User: The target is ribosome hibernation promoting factor from Gammaproteobacteria.

Target sequence: MQLALSGHHVDITDSLREYTTTKFNKIKRHFDKVIDVHVILSVEKLEQKAEATIQLNGTRIFAEDTQENMYAAIDTLVDKLDRQVVKHKEKTSSHR

Starting antibody Fv, numbered sequentially along each chain: VH: DVQLQESGPSLVKPSQTLSLTCSVTGDSIADDMWSWIRKFPGNRLEYMGFVILGDVTHYNPSLKSRISITRDTSKNQYYLDLNSVTTEDTATYYCANDNEGYWGQGTLVTVSA VL: DIVLTQSPATLSVTPGNSVSLSCRASQSISTNLHWYQQKSHESPRLLIKYATQLESGIPSRFSGSGSGTDFTLSINSVETEDFGMYFCQQTYSPSFTFGGGTKLEIK

The predicted pose of the binder on its target:
């Protein structure tokens, strides 16, 4: 799994980078066929937004979450993506 | 299965450093989120802090000058050091994996003169 | 700090009856609220994550609801194995915090 992390109007500190990477490693443990993850963290007005695209073999999934706290936005984003990855895994397995 | 086991002294004198070890089996600690949590007499839980990739830590502000959380990935262990303890630090100490919600059994540490 | 207030402190129930446990946050925490069970001499066990998501291996008689500041853990038809302590935890903002707990005991 390769993870690209970028910021829009927010400094990506070592703490924020490592927190984001650690949280996304949960998805890797649940589905080892994840190819690429592209994460964008942004701040607009009073909103802190986390969004990501996960490239799977032949499919791409997307989620975003906006909170007043970036850690909460990242946590919820990862949860949404993890649930989508699990659904994809089950759907792919059932076509056999 | 991931298992966490706390170890260390059960009795520490005031002003000393409380040092605990969490031994993890069943998975590597290298790329996950690992924390220390304590339960005081009276069942109040306090989140103490975590350590993640790159040895990056976050500490509870109430403990910030006294706490250190470190890890040794080659031994698959992580550690708590709490300096300058008082009787108010008497608690059951737990190590935990935050992403999966697994906790150790806990170890009671009494701070007494 | 985000304060989580759990009520009631103790809840006595006859097995077979249903109960609801409350957790209230001092500010909005969206859905970043998790429920744990702790029985005597055991470690805490995750029941519900993100307010409503039942953890794998947890009986379907447990359910969670709420968002923002008001959250509820419901146990439909309480069984004798359900007695113990229940804690809520927020992970909305670091310095994650726990509620004071609700003791569920046999009536």
């Amino acid at each position: 799994m390769q993870l690209a992390l970028s910021g829009h109007h927010v400094d990506i500190t070592d703490s924020l980078r490592e927190y984001t990477t650690t949280k996304f490693n949960k998805i890797k443990r649940h589905f080892d066929k994840v190819i690429d993850v592209h994460v964008i963290l942004s701040v607009e007005k009073l909103e802190q937004k986390a969004e990501a695209t996960i490239q799977l073999n032949g499919t791409r999934i997307f989620a975003e979450d906006t909170q007043e706290n970036m850690y909460a936005a990242i946590d919820t984003l990862v949860d949404k993506l993890d649930r989508q990855v699990v659904k994809h895994k089950e759907k792919t397995s059932s076509h056999r | 299965d991931v298992q966490l086991q706390e170890s260390g002294p059960s009795l520490v004198k005031p002003s000393q450093t409380l040092s605990l070890t969490c031994s993890v089996t069943g998975d590597s600690i290298a790329d996950d989120m690992w924390s220390w949590i304590r339960k005081f007499p009276g069942n109040r839980l306090e989140y103490m802090g975590f350590v993640i990739l790159g040895d990056v830590t976050h500490y509870n502000p109430s403990l910030k000058s006294r706490i250190s959380i470190t890890r040794d990935t080659s031994k698959n262990q992580y550690y708590l050091d709490l300096n300058s303890v008082t009787t108010e630090d008497t608690a059951t100490y737990y190590c935990a994996n935050d992403n999966e919600g697994y906790w150790g059994q806990g170890t009671l540490v009494t701070v007494s003169a | 700090d985000i304060v989580l207030t759990q009520s009631p402190a103790t809840l006595s129930v006859t097995p077979g009856n249903s109960v609801s446990l409350s957790c209230r946050a001092s500010q909005s925490i969206s859905t970043n609220l998790h429920w744990y069970q702790q029985k005597s001499h055991e470690s805490p066990r995750l029941l519900i994550k993100y307010a409503t998501q039942l953890e794998s291996g947890i009986p379907s008689r447990f359910s969670g609801s709420g968002s923002g500041t008001d959250f509820t853990l419901s146990i439909n038809s309480v069984e004798t194995e359900d007695f113990g302590m229940y804690f809520c935890q927020q992970t909305y903002s670091p310095s994650f915090t726990f509620g004071g707990g609700t003791k569920l005991e046999i009536k």

Reply: All structures and binding effects here are model predictions, so experiments might show something different.

User: What does heavy-chain D32I do?

Reply: Predicted affinity falls sharply. In the starting design, our reference, Asp32 of CDR-H1 lies against the target's Arg29 and forms a salt bridge with it. Isoleucine cannot pair with that positive charge, which may be why the mutant has no reliable modelled pose.

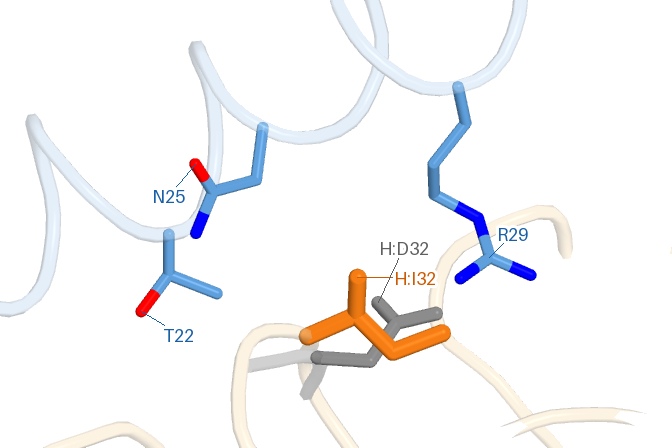
Heavy-chain D32I near target Thr22, Asn25 and Arg29, with the old side chain gray, the new one orange and target residues blue. In every panel, a dashed line is a polar contact in that particular model; the discussion ignores those that don't recur across predictions.

User: What about heavy-chain D32I/L53N with light-chain S93L?

Reply: This is expected to reduce affinity greatly, and its placement is uncertain. Besides removing the Asp32 salt bridge, it replaces Leu53, which rests on target Glu18 and Thr21, and Ser93, which hydrogen-bonds to target Asn69. D32I alone is already very damaging, so the other substitutions cannot be judged here.

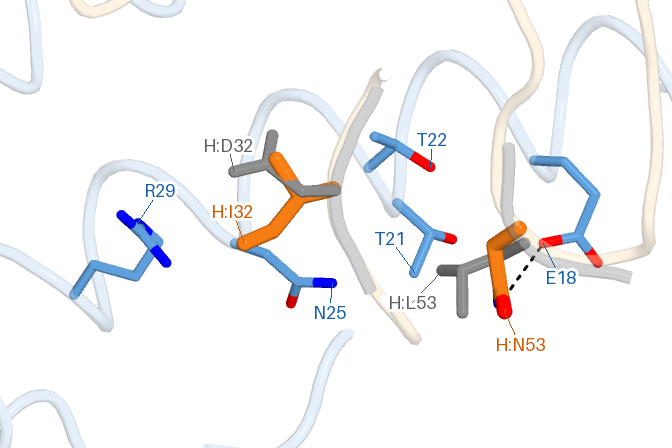
Heavy-chain D32I/L53N with target Glu18, Thr21, Thr22, Asn25 and Arg29.

User: How does heavy-chain G54Q fare?

Reply: Predicted affinity rises. Gly54 in CDR-H2 makes no lasting contact, whereas glutamine reaches the target's Glu18 and packs against it. A neutral, polar side chain plausibly adds contact area without repelling the acid. This mutant becomes the reference.

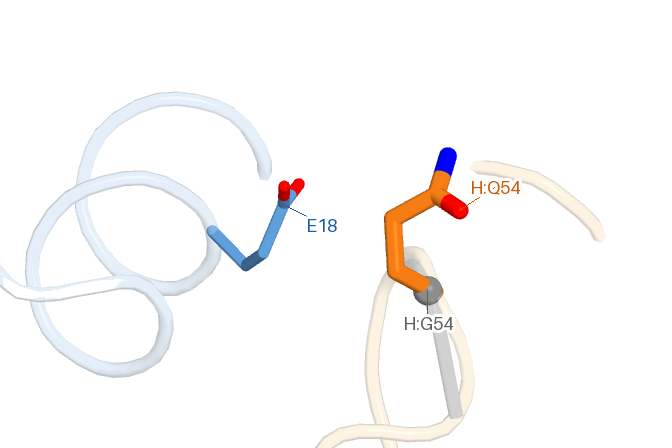
Heavy-chain G54Q beside target Glu18.

User: And heavy-chain D32I on this background?

Reply: It is expected to reduce affinity. Ile32 still touches target Arg29, and heavy-chain Ser28 gains a backbone hydrogen bond to that arginine, but the salt bridge is gone. Heavy-chain Asp31 also loses its salt bridge to target Lys28, and heavy-chain Asn99 its hydrogen bonds to target Lys23 and Lys26. Packing apparently cannot replace the charge.

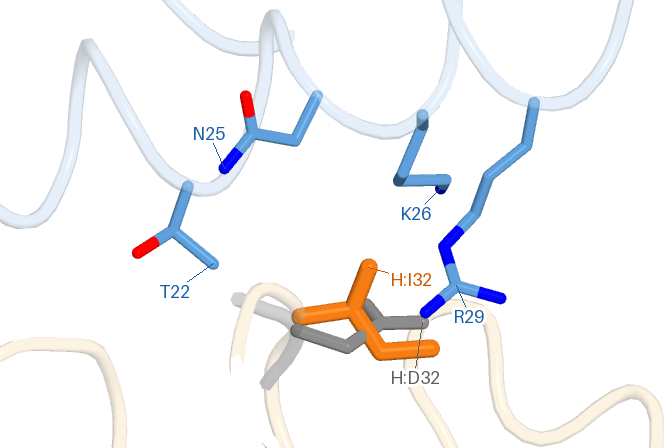
Heavy-chain D32I with target Thr22, Asn25, Lys26 and Arg29.

User: What happens with heavy-chain D27E/V56E plus light-chain Y50D?

Reply: Predicted affinity drops steeply, with no dependable pose. In the reference, Asp27 only grazes target Arg29, Val56 sits against target Ser15 and Glu18, and Tyr50 contacts target Asp75 and Asp79. The substitutions at 56 and 50 both put acids beside acids, so repulsion is plausible, though this mutant cannot apportion the blame.

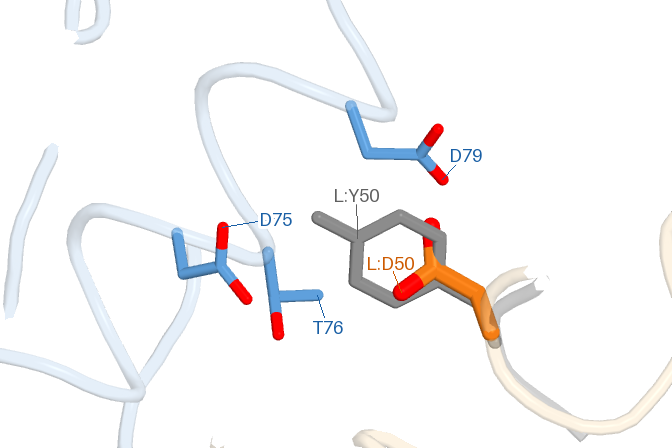
Light-chain Y50D, laid onto the reference pose, with target Asp75, Thr76 and Asp79.

User: What does light-chain S30R do?

Reply: A large fall in affinity is predicted. Ser30 in CDR-L1 hydrogen-bonds to target Gln67, and arginine keeps that bond while adding packing. Elsewhere, heavy-chain Leu53 loses its contact with target Thr22. These modest changes do not explain so large an effect.

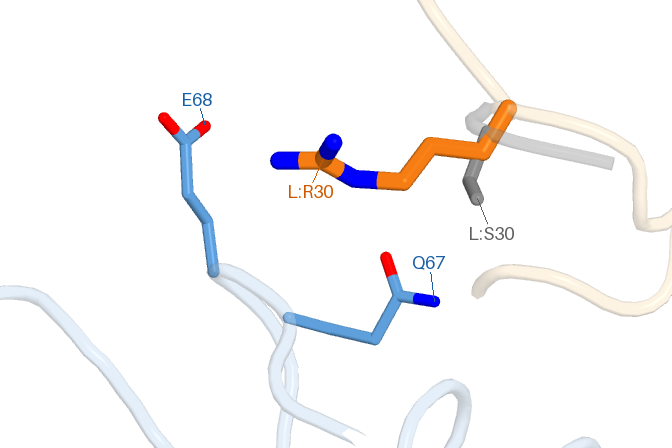
Light-chain S30R near target Gln67 and Glu68.

User: And light-chain Y50D by itself?

Reply: Predicted affinity falls a long way, and the complex cannot be modelled with confidence. Tyr50 in CDR-L2 hydrogen-bonds to the side chain and backbone of target Asp75 and packs against both Asp75 and Asp79. Aspartate gives up the ring and brings negative charge to an acidic patch, probably a double penalty. This substitution could be enough to account for the earlier combination's result.

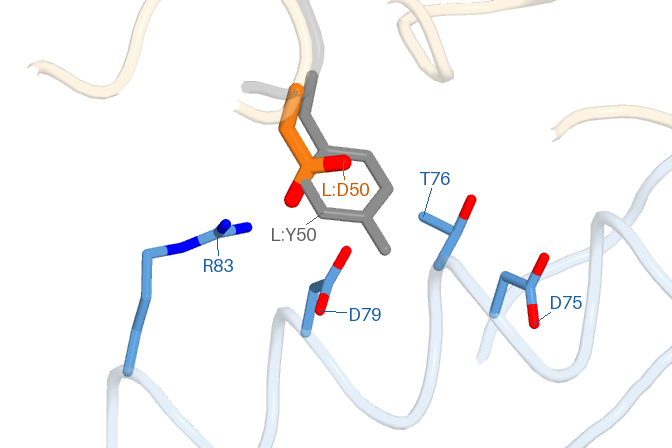
Light-chain Y50D with target Asp75, Thr76, Asp79 and Arg83.

User: How about heavy-chain L53H/Q54H with light-chain P94I?

Reply: Together they are expected to reduce affinity. Both histidines hydrogen-bond to target Glu18, and Ile94 adds target Tyr19 to proline's contact with target Tyr71. However, Leu53's packing on target Glu18, Thr21 and Thr22 disappears. Heavy-chain Asp31 also loses packing on target Asn25 and its bridge to Lys28, while heavy-chain Glu100 loses its hydrogen bond to target His30. The losses seem to outweigh the gains, but no substitution is isolated.

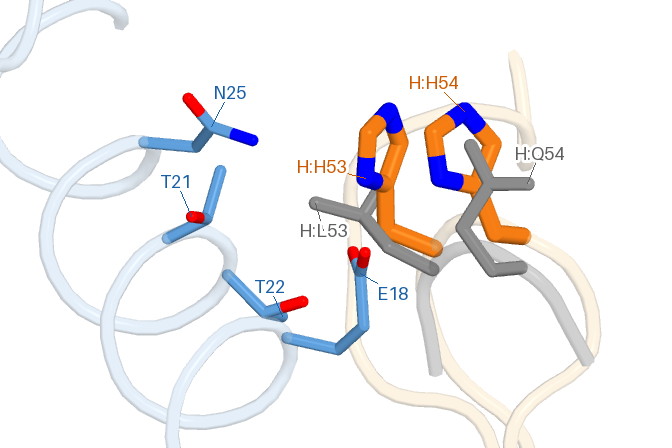
Heavy-chain L53H/Q54H with target Glu18, Thr21, Thr22 and Asn25.

User: What comes of heavy-chain D32A/Q54N and light-chain S93M?

Reply: Predicted affinity falls. Asn54 gains a hydrogen bond to target Glu18, and Met93 lies against target Asn69, but Ala32 only brushes target Thr22 and Arg29. Heavy-chain Glu100 now bridges to Arg29, while heavy-chain Asp31, Met33 and Asn99 lose contacts with target Lys28, Tyr19 and Lys23, respectively. Removing Asp32 is a likely contributor, given the D32I results.

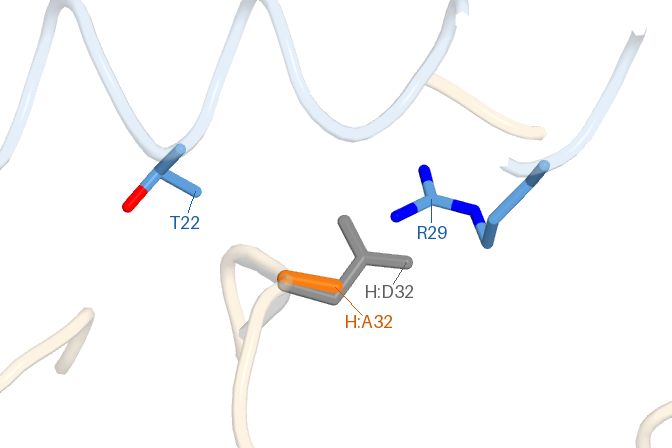
Heavy-chain D32A near target Thr22 and Arg29.

User: What is the effect of heavy-chain D31K?

Reply: The charge reversal is expected to reduce affinity. Asp31 forms salt bridges with target Lys28 and Arg29 and packs against Asn25, whereas lysine retains only the backbone hydrogen bond to Asn25. Neighbouring Asp32 also stops packing on Arg29, although heavy-chain Glu100 moves against it. This basic stretch of helix appears to prefer an acidic partner.

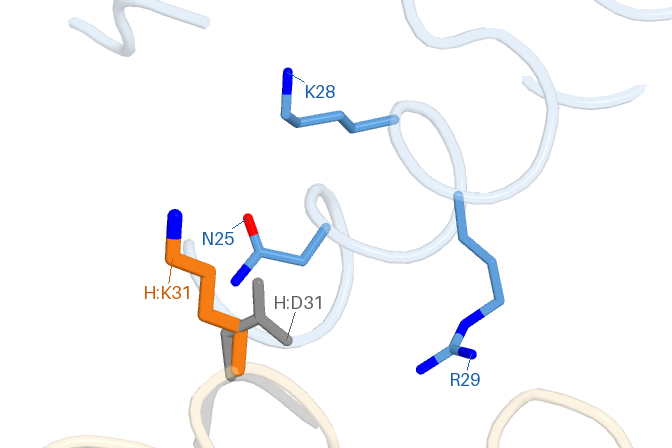
Heavy-chain D31K with target Asn25, Lys28 and Arg29.

User: And heavy-chain N99L?

Reply: Affinity is predicted to fall. Asn99 in CDR-H3 hydrogen-bonds with target Thr22, Lys23 and Lys26. Leucine is similar in size but lacks the amide, and it keeps no stable contact. Heavy-chain His58 gains a hydrogen bond to target Ser15, but heavy-chain Asp31 and Glu100 lose their links to target Lys28 and His30. The amide probably helps anchor this loop.

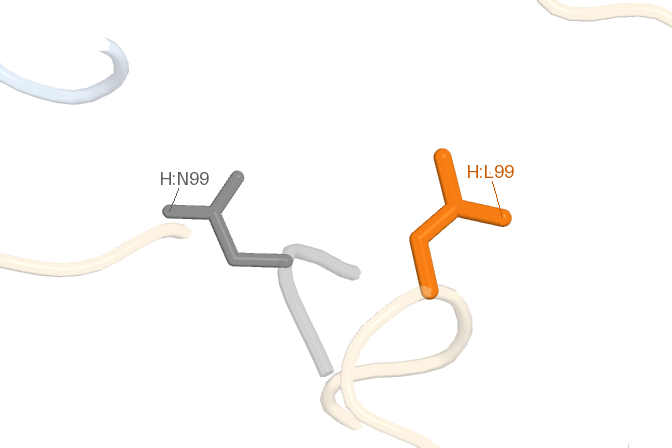
Heavy-chain N99L, with the old binder laid onto the new pose and no target residue close enough to draw.

User: What about heavy-chain D27S/F50I with light-chain S93Y?

Reply: This combination is expected to reduce affinity markedly. Position 27 still just skims target Arg29, while Ile50 loses phenylalanine's packing on target Tyr19. Tyr93 settles against target Asn69, but neighbouring Tyr92 loses contact with target Gln67 and the Glu68 backbone. Heavy-chain Asp31 loses its bridge to target Lys28, although heavy-chain Met33 gains packing on target Thr22 and Lys23. Either the missing ring or the added one could be responsible.

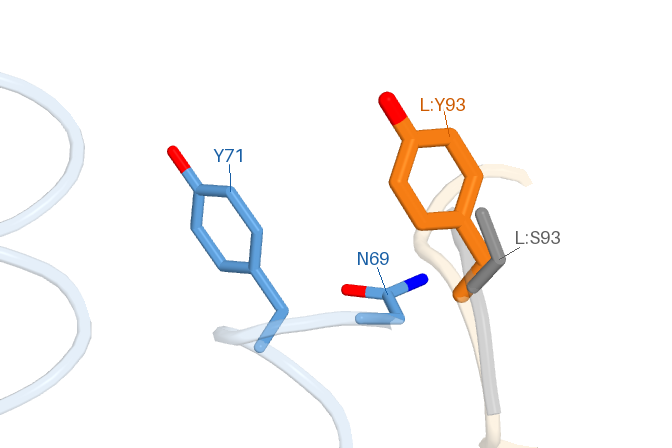
Light-chain S93Y near target Asn69 and Tyr71.

User: How does heavy-chain L53F do?

Reply: Predicted affinity falls heavily, and no trustworthy pose emerges. Leu53 fits against the target helix at Glu18, Thr21 and Thr22. Phenylalanine is also hydrophobic, so its larger, rigid shape may be the problem, although there are no dependable new contacts to check.

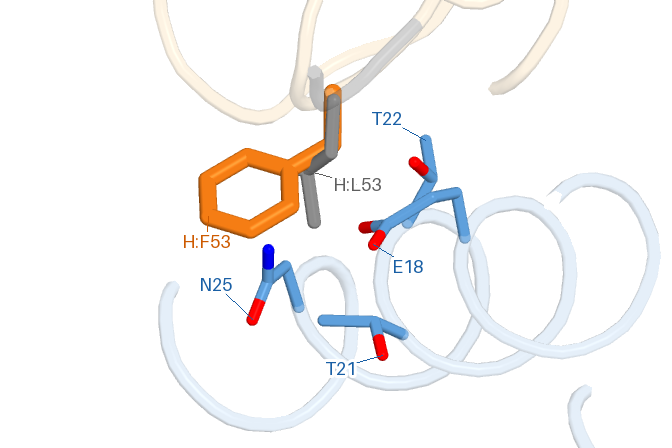
Heavy-chain L53F with target Glu18, Thr21, Thr22 and Asn25.

User: What does light-chain T31R change?

Reply: It is expected to enhance affinity, and this mutant becomes the reference. Thr31 in CDR-L1 has no persistent contact, while arginine lightly touches target Thr76 and Lys80. Such faint contacts explain little, though attraction to nearby target acids such as Asp79 may contribute.

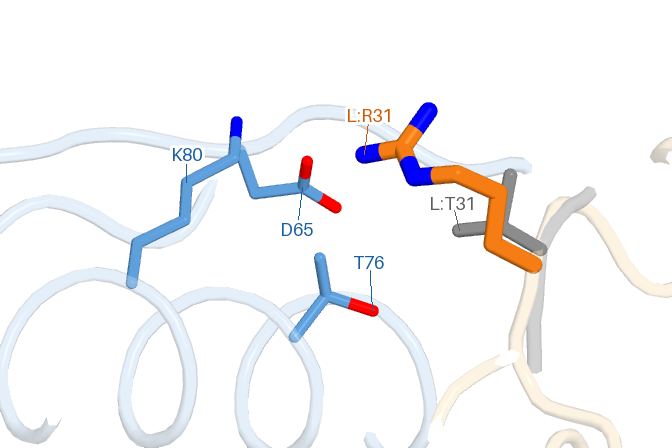
Light-chain T31R with target Asp65, Thr76 and Lys80.

User: And light-chain S95T?

Reply: Predicted affinity is essentially unchanged. Neither serine nor threonine at this CDR-L3 position makes steady contact with the target, so the extra methyl group seems to matter little. The reference keeps serine.

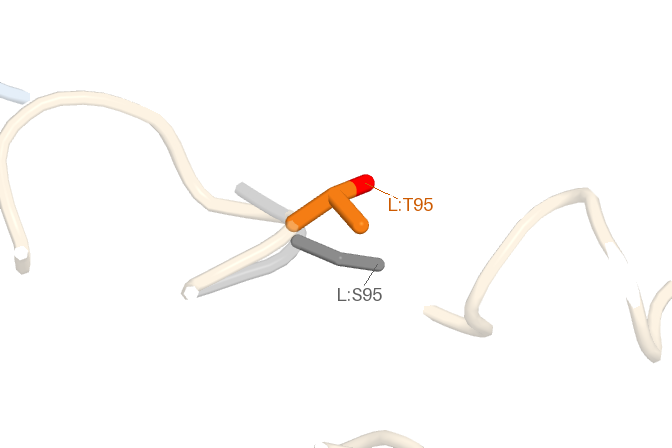
Light-chain S95T, with no target residue close enough to draw.

User: What about heavy-chain G101K with light-chain S93T/S95T?

Reply: Predicted affinity rises, and all three substitutions enter the reference. Thr93 preserves serine's hydrogen bond to target Asn69, while positions 101 and 95 have no lasting target contact before or after. The contacts therefore leave the gain unexplained. S95T alone makes little difference, which points toward G101K, S93T or the combination.

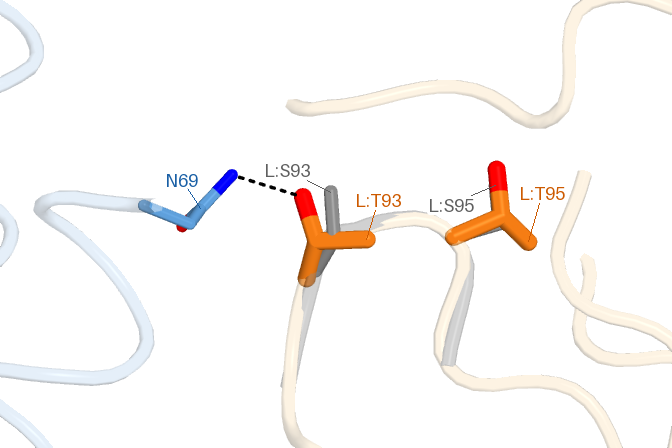
Light-chain S93T/S95T with target Asn69.

User: Which design comes out best overall?

Reply: The one carrying heavy-chain G54Q/G101K and light-chain T31R/S93T/S95T. Its predicted affinity is far above the start's, and its interface is confidently modelled. In it, light-chain Arg31 forms a salt bridge with target Asp79, though it also sits near the like-charged target Arg83.

Its sequence is: VH: DVQLQESGPSLVKPSQTLSLTCSVTGDSIADDMWSWIRKFPGNRLEYMGFVILQDVTHYNPSLKSRISITRDTSKNQYYLDLNSVTTEDTATYYCANDNEKYWGQGTLVTVSA VL: DIVLTQSPATLSVTPGNSVSLSCRASQSISRNLHWYQQKSHESPRLLIKYATQLESGIPSRFSGSGSGTDFTLSINSVETEDFGMYFCQQTYTPTFTFGGGTKLEIK

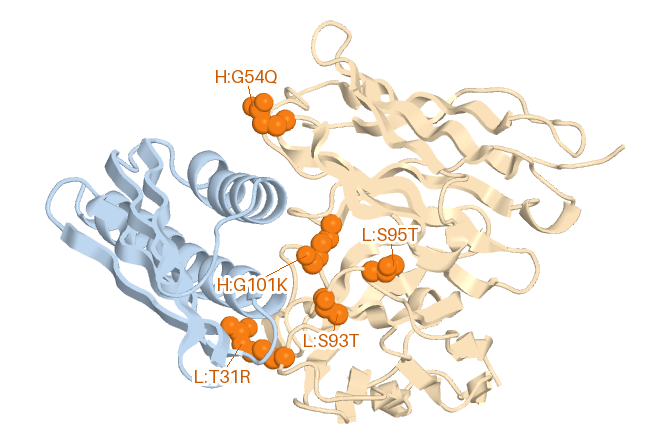
The whole final complex, with the target pale blue, the binder pale orange and side chains that differ from the start as orange spheres.

User: So what does this target want from a binder?

Reply: The predictions favor matching two differently charged patches. Facing the target's basic stretch from Lys23 to Arg29, they favor aspartates at heavy-chain 31 and 32 and a hydrogen-bonding asparagine at 99. Facing target Asp75 and Asp79, they favor tyrosine at light-chain 50 and arginine at 31, with light-chain Asn32, Gln53 and Thr91 supplying further hydrogen bonds.

Around target Glu18, Tyr19 and Thr22, the favored design packs closely, using leucine at heavy-chain 53 and glutamine at 54, alongside Met33, Phe50, Ile52 and Val56. Light-chain Tyr92 and Pro94 cover the target's Glu68 to Ala72 stretch, while small hydroxyl side chains at light-chain 30 and 93 bond to target Gln67 and Asn69.

The predictions argue against removing the CDR-H1 acids, making heavy-chain 99 hydrophobic, putting an acid at light-chain 50, or enlarging heavy-chain 53 to phenylalanine or light-chain 30 to arginine. They favor keeping the established contacts and extending from positions at the edge of the interface that have none.